The problem at this site is how to grip a short helix with a mixed surface: small residues that offer little to hold, an exposed phenylalanine, and both acidic and basic side chains, followed by a loop. A binder has to cover the nonpolar parts while accommodating the polar groups beside them.

The target is a DNA polymerase beta domain protein region from Fusobacteriaceae: MINLRKINLLRDKLQILYNAERVYVFGSYAWGEPTEDSDLDILVISNKFKELSLGKRIAKATDILFDLDFPVDLVVETSEEFNLSKNTRGSLESYVDSKGVVLHG

The starting binder is a nanobody (VHH): QVKLEESGGGLVQAGGSLRLSCAASGRTLINFIVGWFRQTPGKERELVAAIIMGDGSTHYADSVKGRFTISRDNAKSTVYLQMNSLKPEDTAVYYCAARELRTGKQYWGPGTQVTVSS

Folding the sequences together gives this model.
């Protein structure tokens, strides 16, 4: 199980890297029952690298990701991308908006 | 299970070039991010370059931008680091590492020594 201290440390690193407007936890750690094999699902809202593809945004976090001793699924979206997608019924962003746990912002 | 093995290290004079290879066996790397890291004794390892194997997106440390190029060959499960305009401060053990994006499982190679003489 991933403890709160590890989650908060990761949040701090991601917030600094991305100059994040917001950081969410979603998935089982936010609204489910996480197991030993559950990943930590993180969505970052940031406009810092808006010109980059989604893959290049995640590649910025390579150093952070490789230092973790637990599984993380990282999503990085701009404010516009998140706001547009959250209006689609059943989208990930709609669930994050309604049920996600805010770690920053 | 993924096993990584680096090759291509060695001794080179400043201004020279080397090409490192990282070959993976066990599984394909399509769903991985692969990075080259380097470490000198007594210092923390540092990221040099990374590539997302699925779409080819790259990232470079500022210290190597314009001199180093990371590339991939998914069919061979291999990642390359072309190092040009080498400087003595590039001397380090270079490690290949792969992290599966979905699970977070990490695999590290044993490293290869690069020595740049002045």
């Amino acid at each position: 199980m991933i403890n709160l201290r590890k989650i908060n440390l990761l949040r701090d690193k991601l917030q600094i890297l991305y100059n994040a407007e917001r950081v969410y936890v979603f998935g089982s750690y936010a609204w489910g029952e996480p197991t030993e094999d559950s990943d930590l699902d993180i969505l970052v809202i940031s406009n810092k690298f808006k010109e980059l593809s989604l893959g290049k945004r995640i590649a910025k976090a390579t150093d952070i990701l490789f230092d973790l001793d637990f599984p993380v699924d990282l999503v990085v979206e701009t404010s516009e991308e998140f706001n547009l997608s959250k209006n689609t019924r059943g989208s990930l962003e709609s669930y994050v908006d309604s049920k996600g746990v805010v770690l920053h912002g | 299970q993924v096993k990584l093995e680096e090759s291509g290290g060695g001794l080179v004079q400043a201004g020279g070039s080397l090409r490192l290879s990282c070959a993976a066996s066990g599984r394909t790397l399509i769903n991985f991010i692969v990075g080259w890291f380097r470490q000198t004794p007594g210092k923390e390892r540092e990221l040099v370059a990374a590539i997302i194997m699925g779409d080819g997106s790259t990232h470079y440390a500022d210290s190597v931008k314009g001199r180093f190029t990371i590339s991939r060959d998914n069919a061979k499960s291999t990642v390359y680091l072309q190092m040009n305009s080498l400087k003595p401060e590039d001397t380090a053990v270079y490690y290949c590492a792969a992290r599966e994006l979905r699970t977070g499982k990490q695999y590290w190679g044993p490293g290869t020594q690069v020595t740049v003489s002045s």

All structures and outcomes here are model predictions, so experiments could show different binding effects. Numbering runs sequentially along each chain rather than following an antibody scheme. The target helix spans roughly Gly55 to Asp67, and the loop runs from Leu68 to Pro71. Mutations are always in the binder, and each variant is made from and compared with the current lead.

## Variant 1: Gly35Ala

Gly35, in CDR1, only grazes target Phe66. With alanine here, predicted binding is much stronger, and this variant becomes the current lead. The new methyl rests against Phe66, probably filling a small gap beside the ring. Binder Arg99 also gains a hydrogen bond to the backbone of target Leu68.

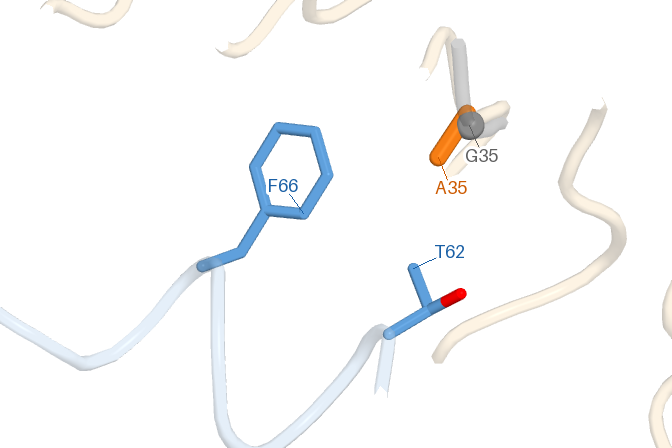
Gly35Ala beside target Thr62 and Phe66, with the old side chain in gray, the new one in orange and target residues in blue. Here and below, any dashes link polar atoms that lie close in one sampled model; the description keeps to bonds found in a majority of the models.

## Variant 2: Ala35Ile

Ala35 sits against target Phe66. Computed binding drops sharply with isoleucine, and the complex cannot be modelled reliably. The likely explanation is that this space holds a methyl but not a larger, branched side chain.

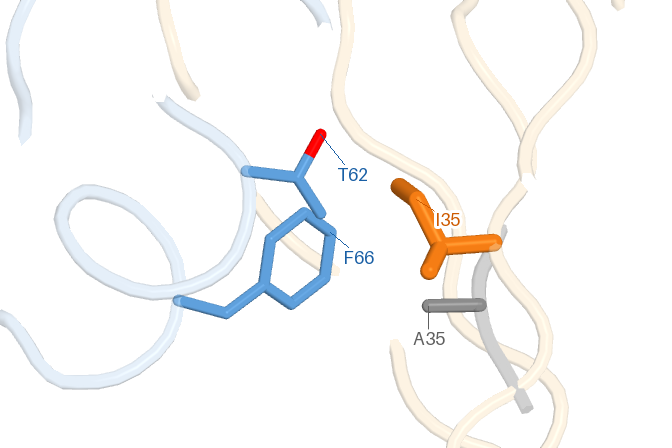
Ala35Ile near target Thr62 and Phe66.

## Variant 3: Ser57Tyr/Leu101Trp

Ser57, in CDR2, contacts target Gly55 and Lys56 and hydrogen bonds to the Lys56 backbone, while Leu101, in CDR3, brushes target Val72. Predicted affinity decreases substantially. Tyr57 lies against Lys56 and Ala59 without that hydrogen bond, and Trp101 stays marginal. Binder Ile52 loses target Ile58, and Arg99 loses its bond to target Leu68, suggesting that the added bulk shifts the binder.

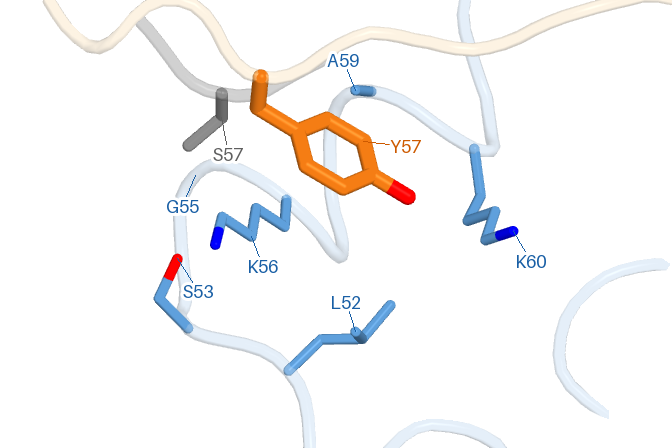
Ser57Tyr with target residues including Gly55, Lys56 and Ala59.

## Variant 4: Arg99Ser/Gly104Ser

In CDR3, Arg99 lies against target Leu65 and Phe66 and hydrogen bonds to the backbone of Leu65, Leu68 and Phe70. Gly104 lightly touches target Pro71. Predicted binding is weaker. Ser99 keeps only the Phe66 contact, while Ser104 meets Pro71 and bonds to the target's Val72 backbone. This and other new contacts apparently fail to replace arginine's hold on the backbone carbonyls.

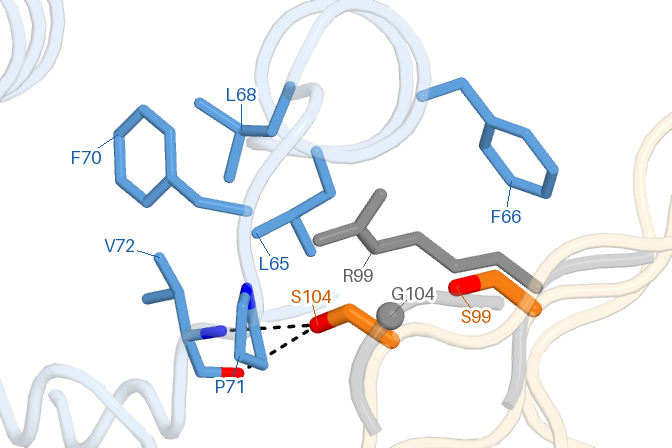
Arg99Ser/Gly104Ser with target Leu65, Phe66, Leu68 and Phe70 to Val72.

## Variant 5: Ser57Glu/Arg99Val

This pair replaces the serine bonded to target Lys56 and the arginine bonded to the end of the helix and the loop. Computed binding goes down steeply, with no dependable placement of the binder. Valine cannot supply arginine's hydrogen bonds, though Glu57 may share the blame.

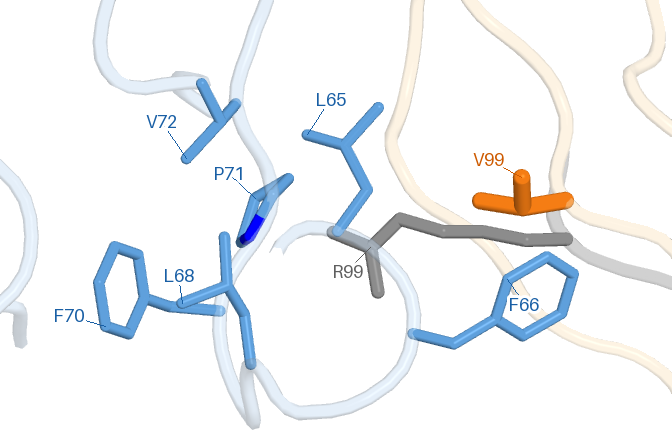
Arg99Val near target Leu65, Phe66, Leu68 and Phe70.

## Variant 6: Arg99Trp

Here only Arg99 changes, the residue that contacts target Leu65 and Phe66 and bonds to the nearby backbone. Predicted affinity decreases greatly, and the binding geometry becomes uncertain. Size alone is evidently no substitute: a rigid indole probably cannot reach the carbonyls as a flexible chain ending in a guanidinium can.

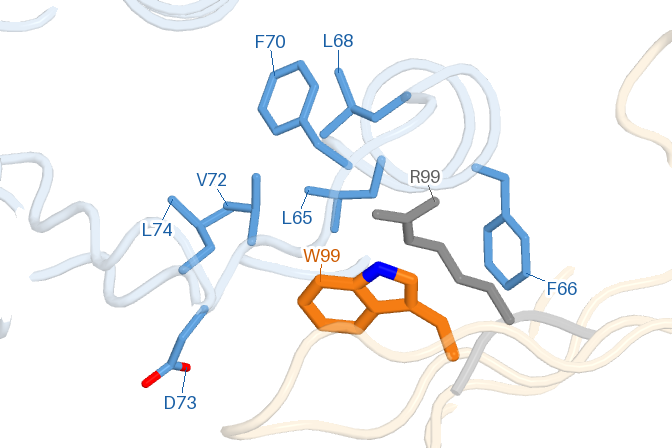
Arg99Trp near target Leu65, Phe66, Leu68 and Phe70.

## Variant 7: Ile52Ser/Ser57Thr

Ile52, in CDR2, covers target Gly55, Ile58 and Ala59, and Ser57 sits alongside at Gly55 and Lys56. The result is far weaker predicted binding and no trustworthy model of the complex. Serine would leave that nonpolar patch poorly covered, and threonine's extra methyl may crowd the helix, but the effects cannot be separated.

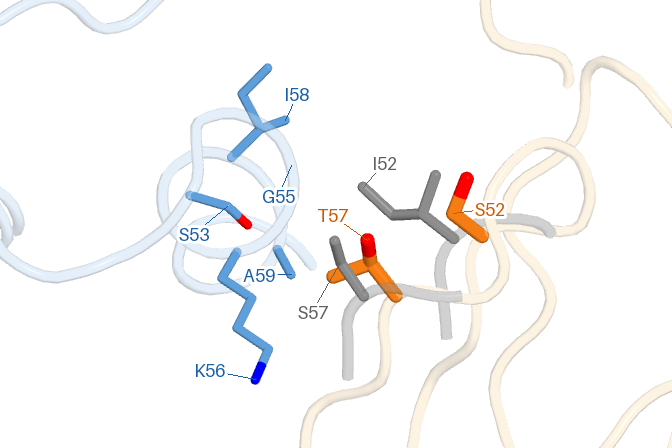
Ile52Ser/Ser57Thr with target Gly55, Lys56, Ile58 and Ala59.

## Variant 8: Ile33Trp/His59Asp

Ile33, in CDR1, touches target Thr62 and Phe66, and His59, in CDR2, rests on target Ala59 and Lys60. Computed binding falls a long way, and the binder finds no convincing position. Tryptophan may be too large here, or aspartate may cover the helix poorly despite the nearby lysine.

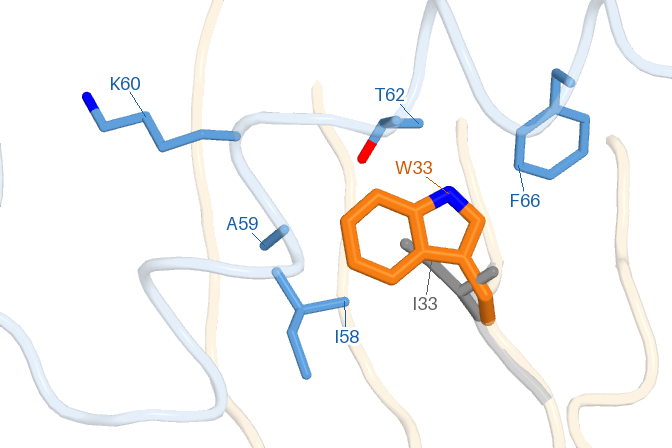
Ile33Trp laid onto the earlier design's pose, near target Ala59, Thr62 and Phe66.

## Variant 9: Ile33Leu/Gln106Asn

Ile33 contacts target Thr62 and Phe66, while Gln106, in CDR3, lies against Phe66 and hydrogen bonds to its backbone. Predicted affinity increases markedly, making this the current lead. Leu33 keeps the old contacts and adds target Leu65, plausibly because it branches farther from the backbone. Asn106 preserves glutamine's interactions on a shorter arm. Either mutation, or both, could account for the gain.

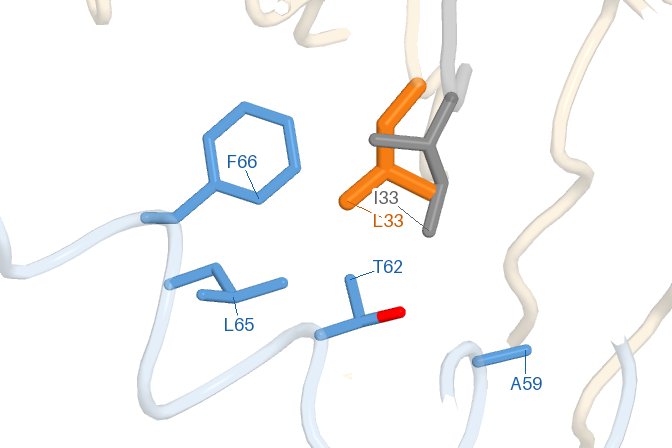
Ile33Leu with target Ala59, Thr62, Leu65 and Phe66.

## Variant 10: Leu33Ile/His59Gln

Leu33 spans target Thr62, Leu65 and Phe66, and His59 meets target Ala59 and Lys60. After this pair, predicted binding is much weaker. Ile33 holds only Phe66, whereas Gln59 keeps histidine's partners. That points toward side-chain shape at position 33, although a cost from glutamine is not excluded.

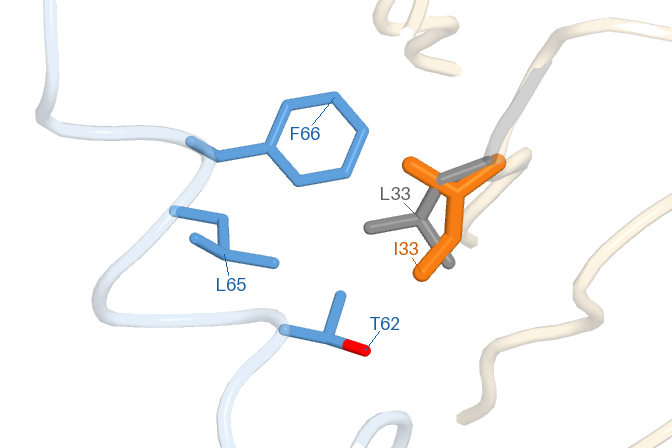
Leu33Ile with target Thr62, Leu65 and Phe66.

## Variant 11: Ala97Leu/Arg99Leu

Both CDR3 residues touch target Phe66, and Arg99 also bonds to the target backbone. Computed binding goes down heavily, leaving the docking unresolved. Leu99 cannot make those hydrogen bonds, and Leu97 may overfill the space beside the ring.

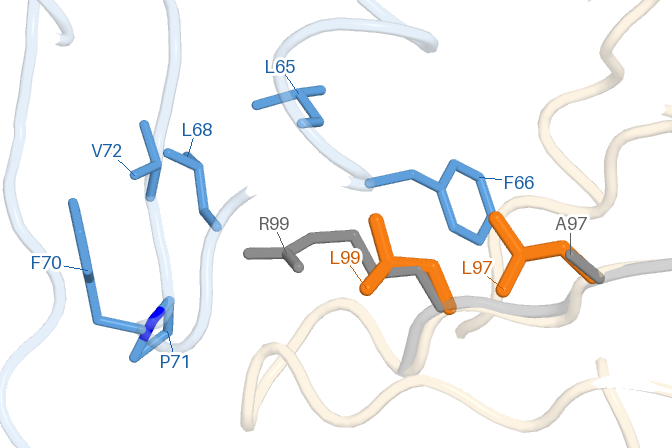
Ala97Leu/Arg99Leu laid onto the earlier design's pose, near target Leu65, Phe66, Leu68 and Phe70.

## Variant 12: Ile52Phe/Ser57Asp

Ile52 covers target Gly55, Ile58 and Ala59, while Ser57 touches Gly55 and Lys56. Predicted affinity decreases. Phe52 retains only Ala59, and Asp57 only Gly55, forming no salt bridge with Lys56. Binder Leu33 also loses target Leu65. Contacts appear elsewhere, including at target Asp63, but they seem not to offset the looser CDR2 fit.

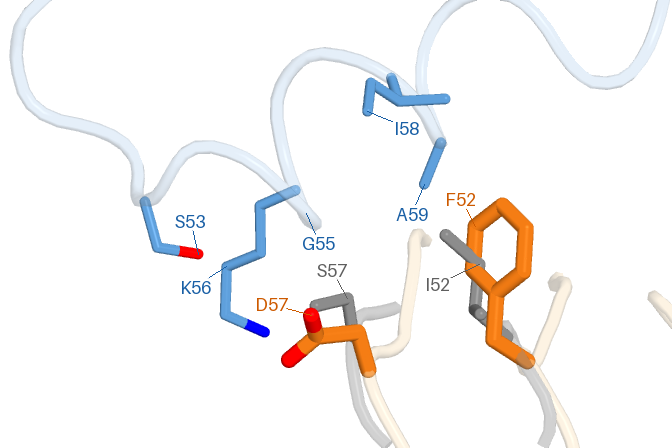
Ile52Phe/Ser57Asp with target Gly55, Lys56, Ile58 and Ala59.

## Variant 13: Leu33Glu/Asn106Val

Leu33 lies across target Thr62, Leu65 and Phe66, and Asn106 bonds to the Phe66 backbone. Predicted binding comes out far weaker. Both new residues contact only Phe66, the hydrogen bond is gone, and binder Leu47, Ala50 and Ile52 lose contacts along the helix. A carboxylate on a largely nonpolar patch and the missing amide are both plausible costs.

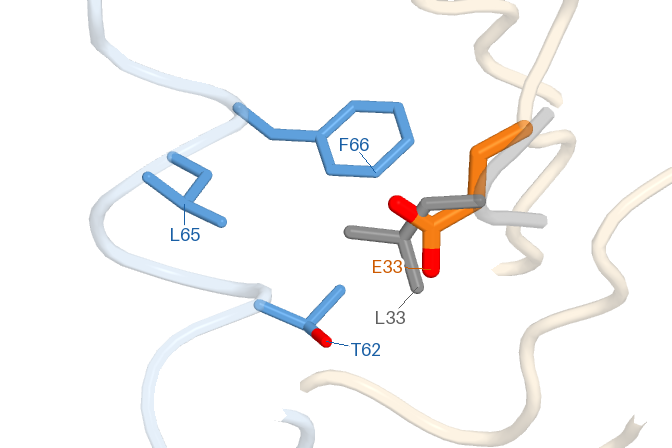
Leu33Glu with target Thr62, Leu65 and Phe66.

## Variant 14: Glu100Asp/Leu101Met

In CDR3, Glu100 has no persistent target contact and Leu101 just skims target Pro71. Computed binding goes up, and this variant takes over as the current lead. Asp100 still makes no lasting contact, Met101 brushes target Leu65, Pro71 and Val72, and binder Asn106 gains a hydrogen bond to the target's Leu68 backbone. CDR3 may settle better, but the mutated residues' own contacts explain little.

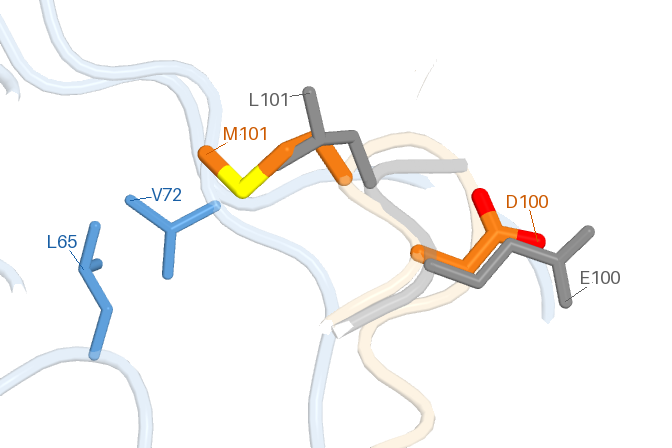
Glu100Asp/Leu101Met near target Leu65 and Val72.

## Variant 15: Ser57Leu/His59Phe

Ser57 touches target Gly55 and Lys56, and His59 touches target Ala59 and Lys60. There is a large decrease in predicted affinity. The new side chains keep the same partners, but binder Leu33, Leu47 and Ala50 lose target Leu65, Asp63 and Thr62, respectively. Binder Phe37 and Trp108 pick up contacts, so the bulkier pair may tilt the nanobody on the helix.

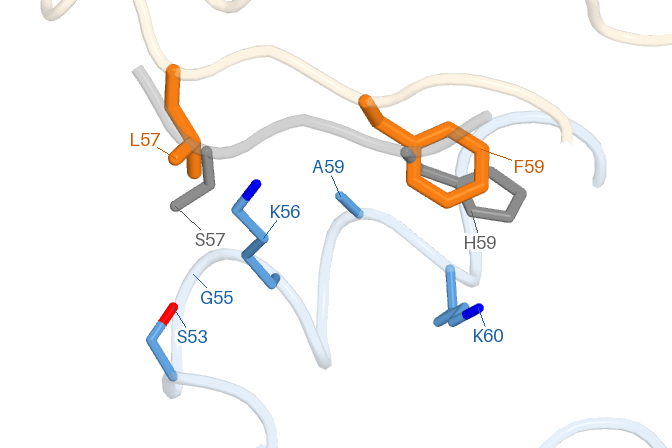
Ser57Leu/His59Phe with target Gly55, Lys56, Ala59 and Lys60.

## Variant 16: Ser57Arg/Thr103Ser

Ser57 sits against target Gly55 and Lys56, while Thr103, in CDR3, grazes target Phe70 and Pro71. Predicted binding is considerably weaker. Ser103 keeps those light contacts, but Arg57 has no stable partner, and binder Leu33, Ala50 and Ile52 lose contacts on the helix. Arginine's length, and its positive charge near target Lys56, are likely contributors.

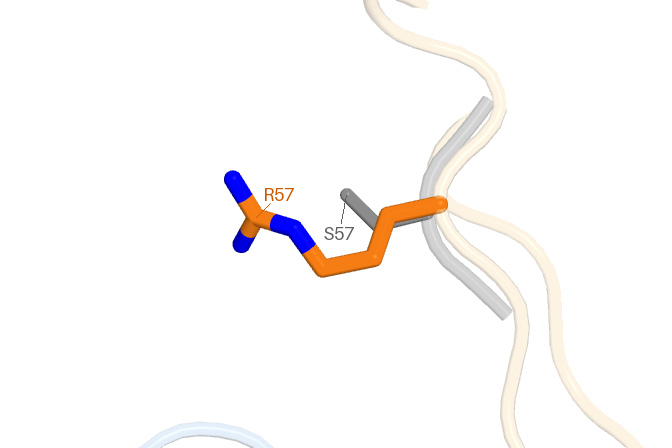
Ser57Arg, with the old binder laid onto the new pose and no target residue close enough to be drawn.

## Variant 17: Thr103Leu/Asn106Ile

Thr103 brushes target Phe70 and Pro71, and Asn106 hydrogen bonds to the backbone of target Phe66 and Leu68. Computed binding declines sharply. Leu103 only skims Pro71, and Ile106 touches Phe66 but cannot make the amide's bonds. Binder Arg99 loses its bond to Leu68, and Arg45 its salt bridge to target Asp63. Added hydrophobicity seems a poor trade for this polar network.

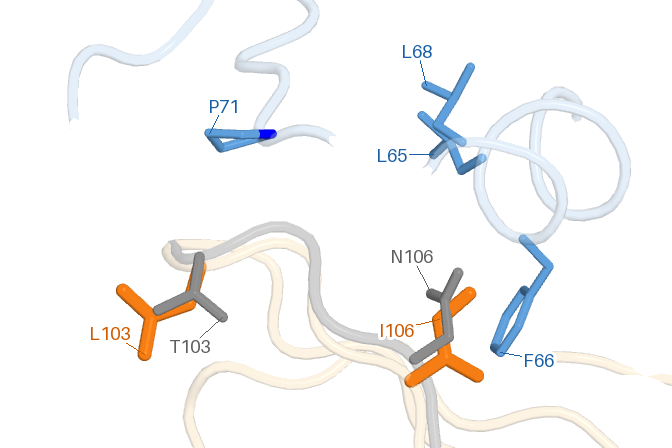
Thr103Leu/Asn106Ile with target Leu65, Phe66, Leu68 and Pro71.

## What this target wants

The best design overall is variant 14, which carries Ile33Leu/Gly35Ala/Glu100Asp/Leu101Met/Gln106Asn. Its interface is modelled with confidence, and its predicted binding is much stronger than that of the starting nanobody.

Its sequence is: QVKLEESGGGLVQAGGSLRLSCAASGRTLINFLVAWFRQTPGKERELVAAIIMGDGSTHYADSVKGRFTISRDNAKSTVYLQMNSLKPEDTAVYYCAARDMRTGKNYWGPGTQVTVSS

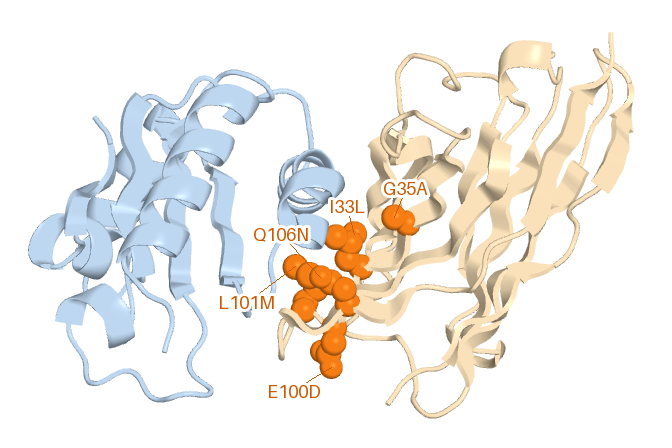
The final complex, with the target in pale blue, the binder in pale orange and side chains that differ from the start as orange spheres.

The predictions favor a close fit around target Phe66, made by binder Leu33, Ala35, Phe37, Ala97, Arg99 and Asn106. Position 35 is the clearest lesson in size, with alanine preferred to both glycine and isoleucine. Leucine at 33 appears useful because it also reaches target Thr62 and Leu65.

Where the helix gives way to the loop, the predictions favor hydrogen bond donors: Arg99 for the backbone of target Leu65, Leu68 and Phe70, and an amide such as Asn106 for that of Phe66 and Leu68. Asp100 and Met101 help as a pair, for uncertain reasons.

Along the rest of the helix, the favored arrangement is aliphatic Ile52 over target Gly55, Ile58 and Ala59, a small Ser57, and His59 against target Ala59 and Lys60, though these positions were only changed in pairs. Binder Leu47 and Ala50 cover target Thr62, and framework Arg45 forms salt bridges with target Asp63 and Asp67. Binder Lys65 remains near the like-charged target Lys60, with untested consequences.

On these predictions, the things to avoid are extra bulk around target Phe66, large or charged residues at binder position 57, and nonpolar replacements for the donors at binder positions 99 and 106.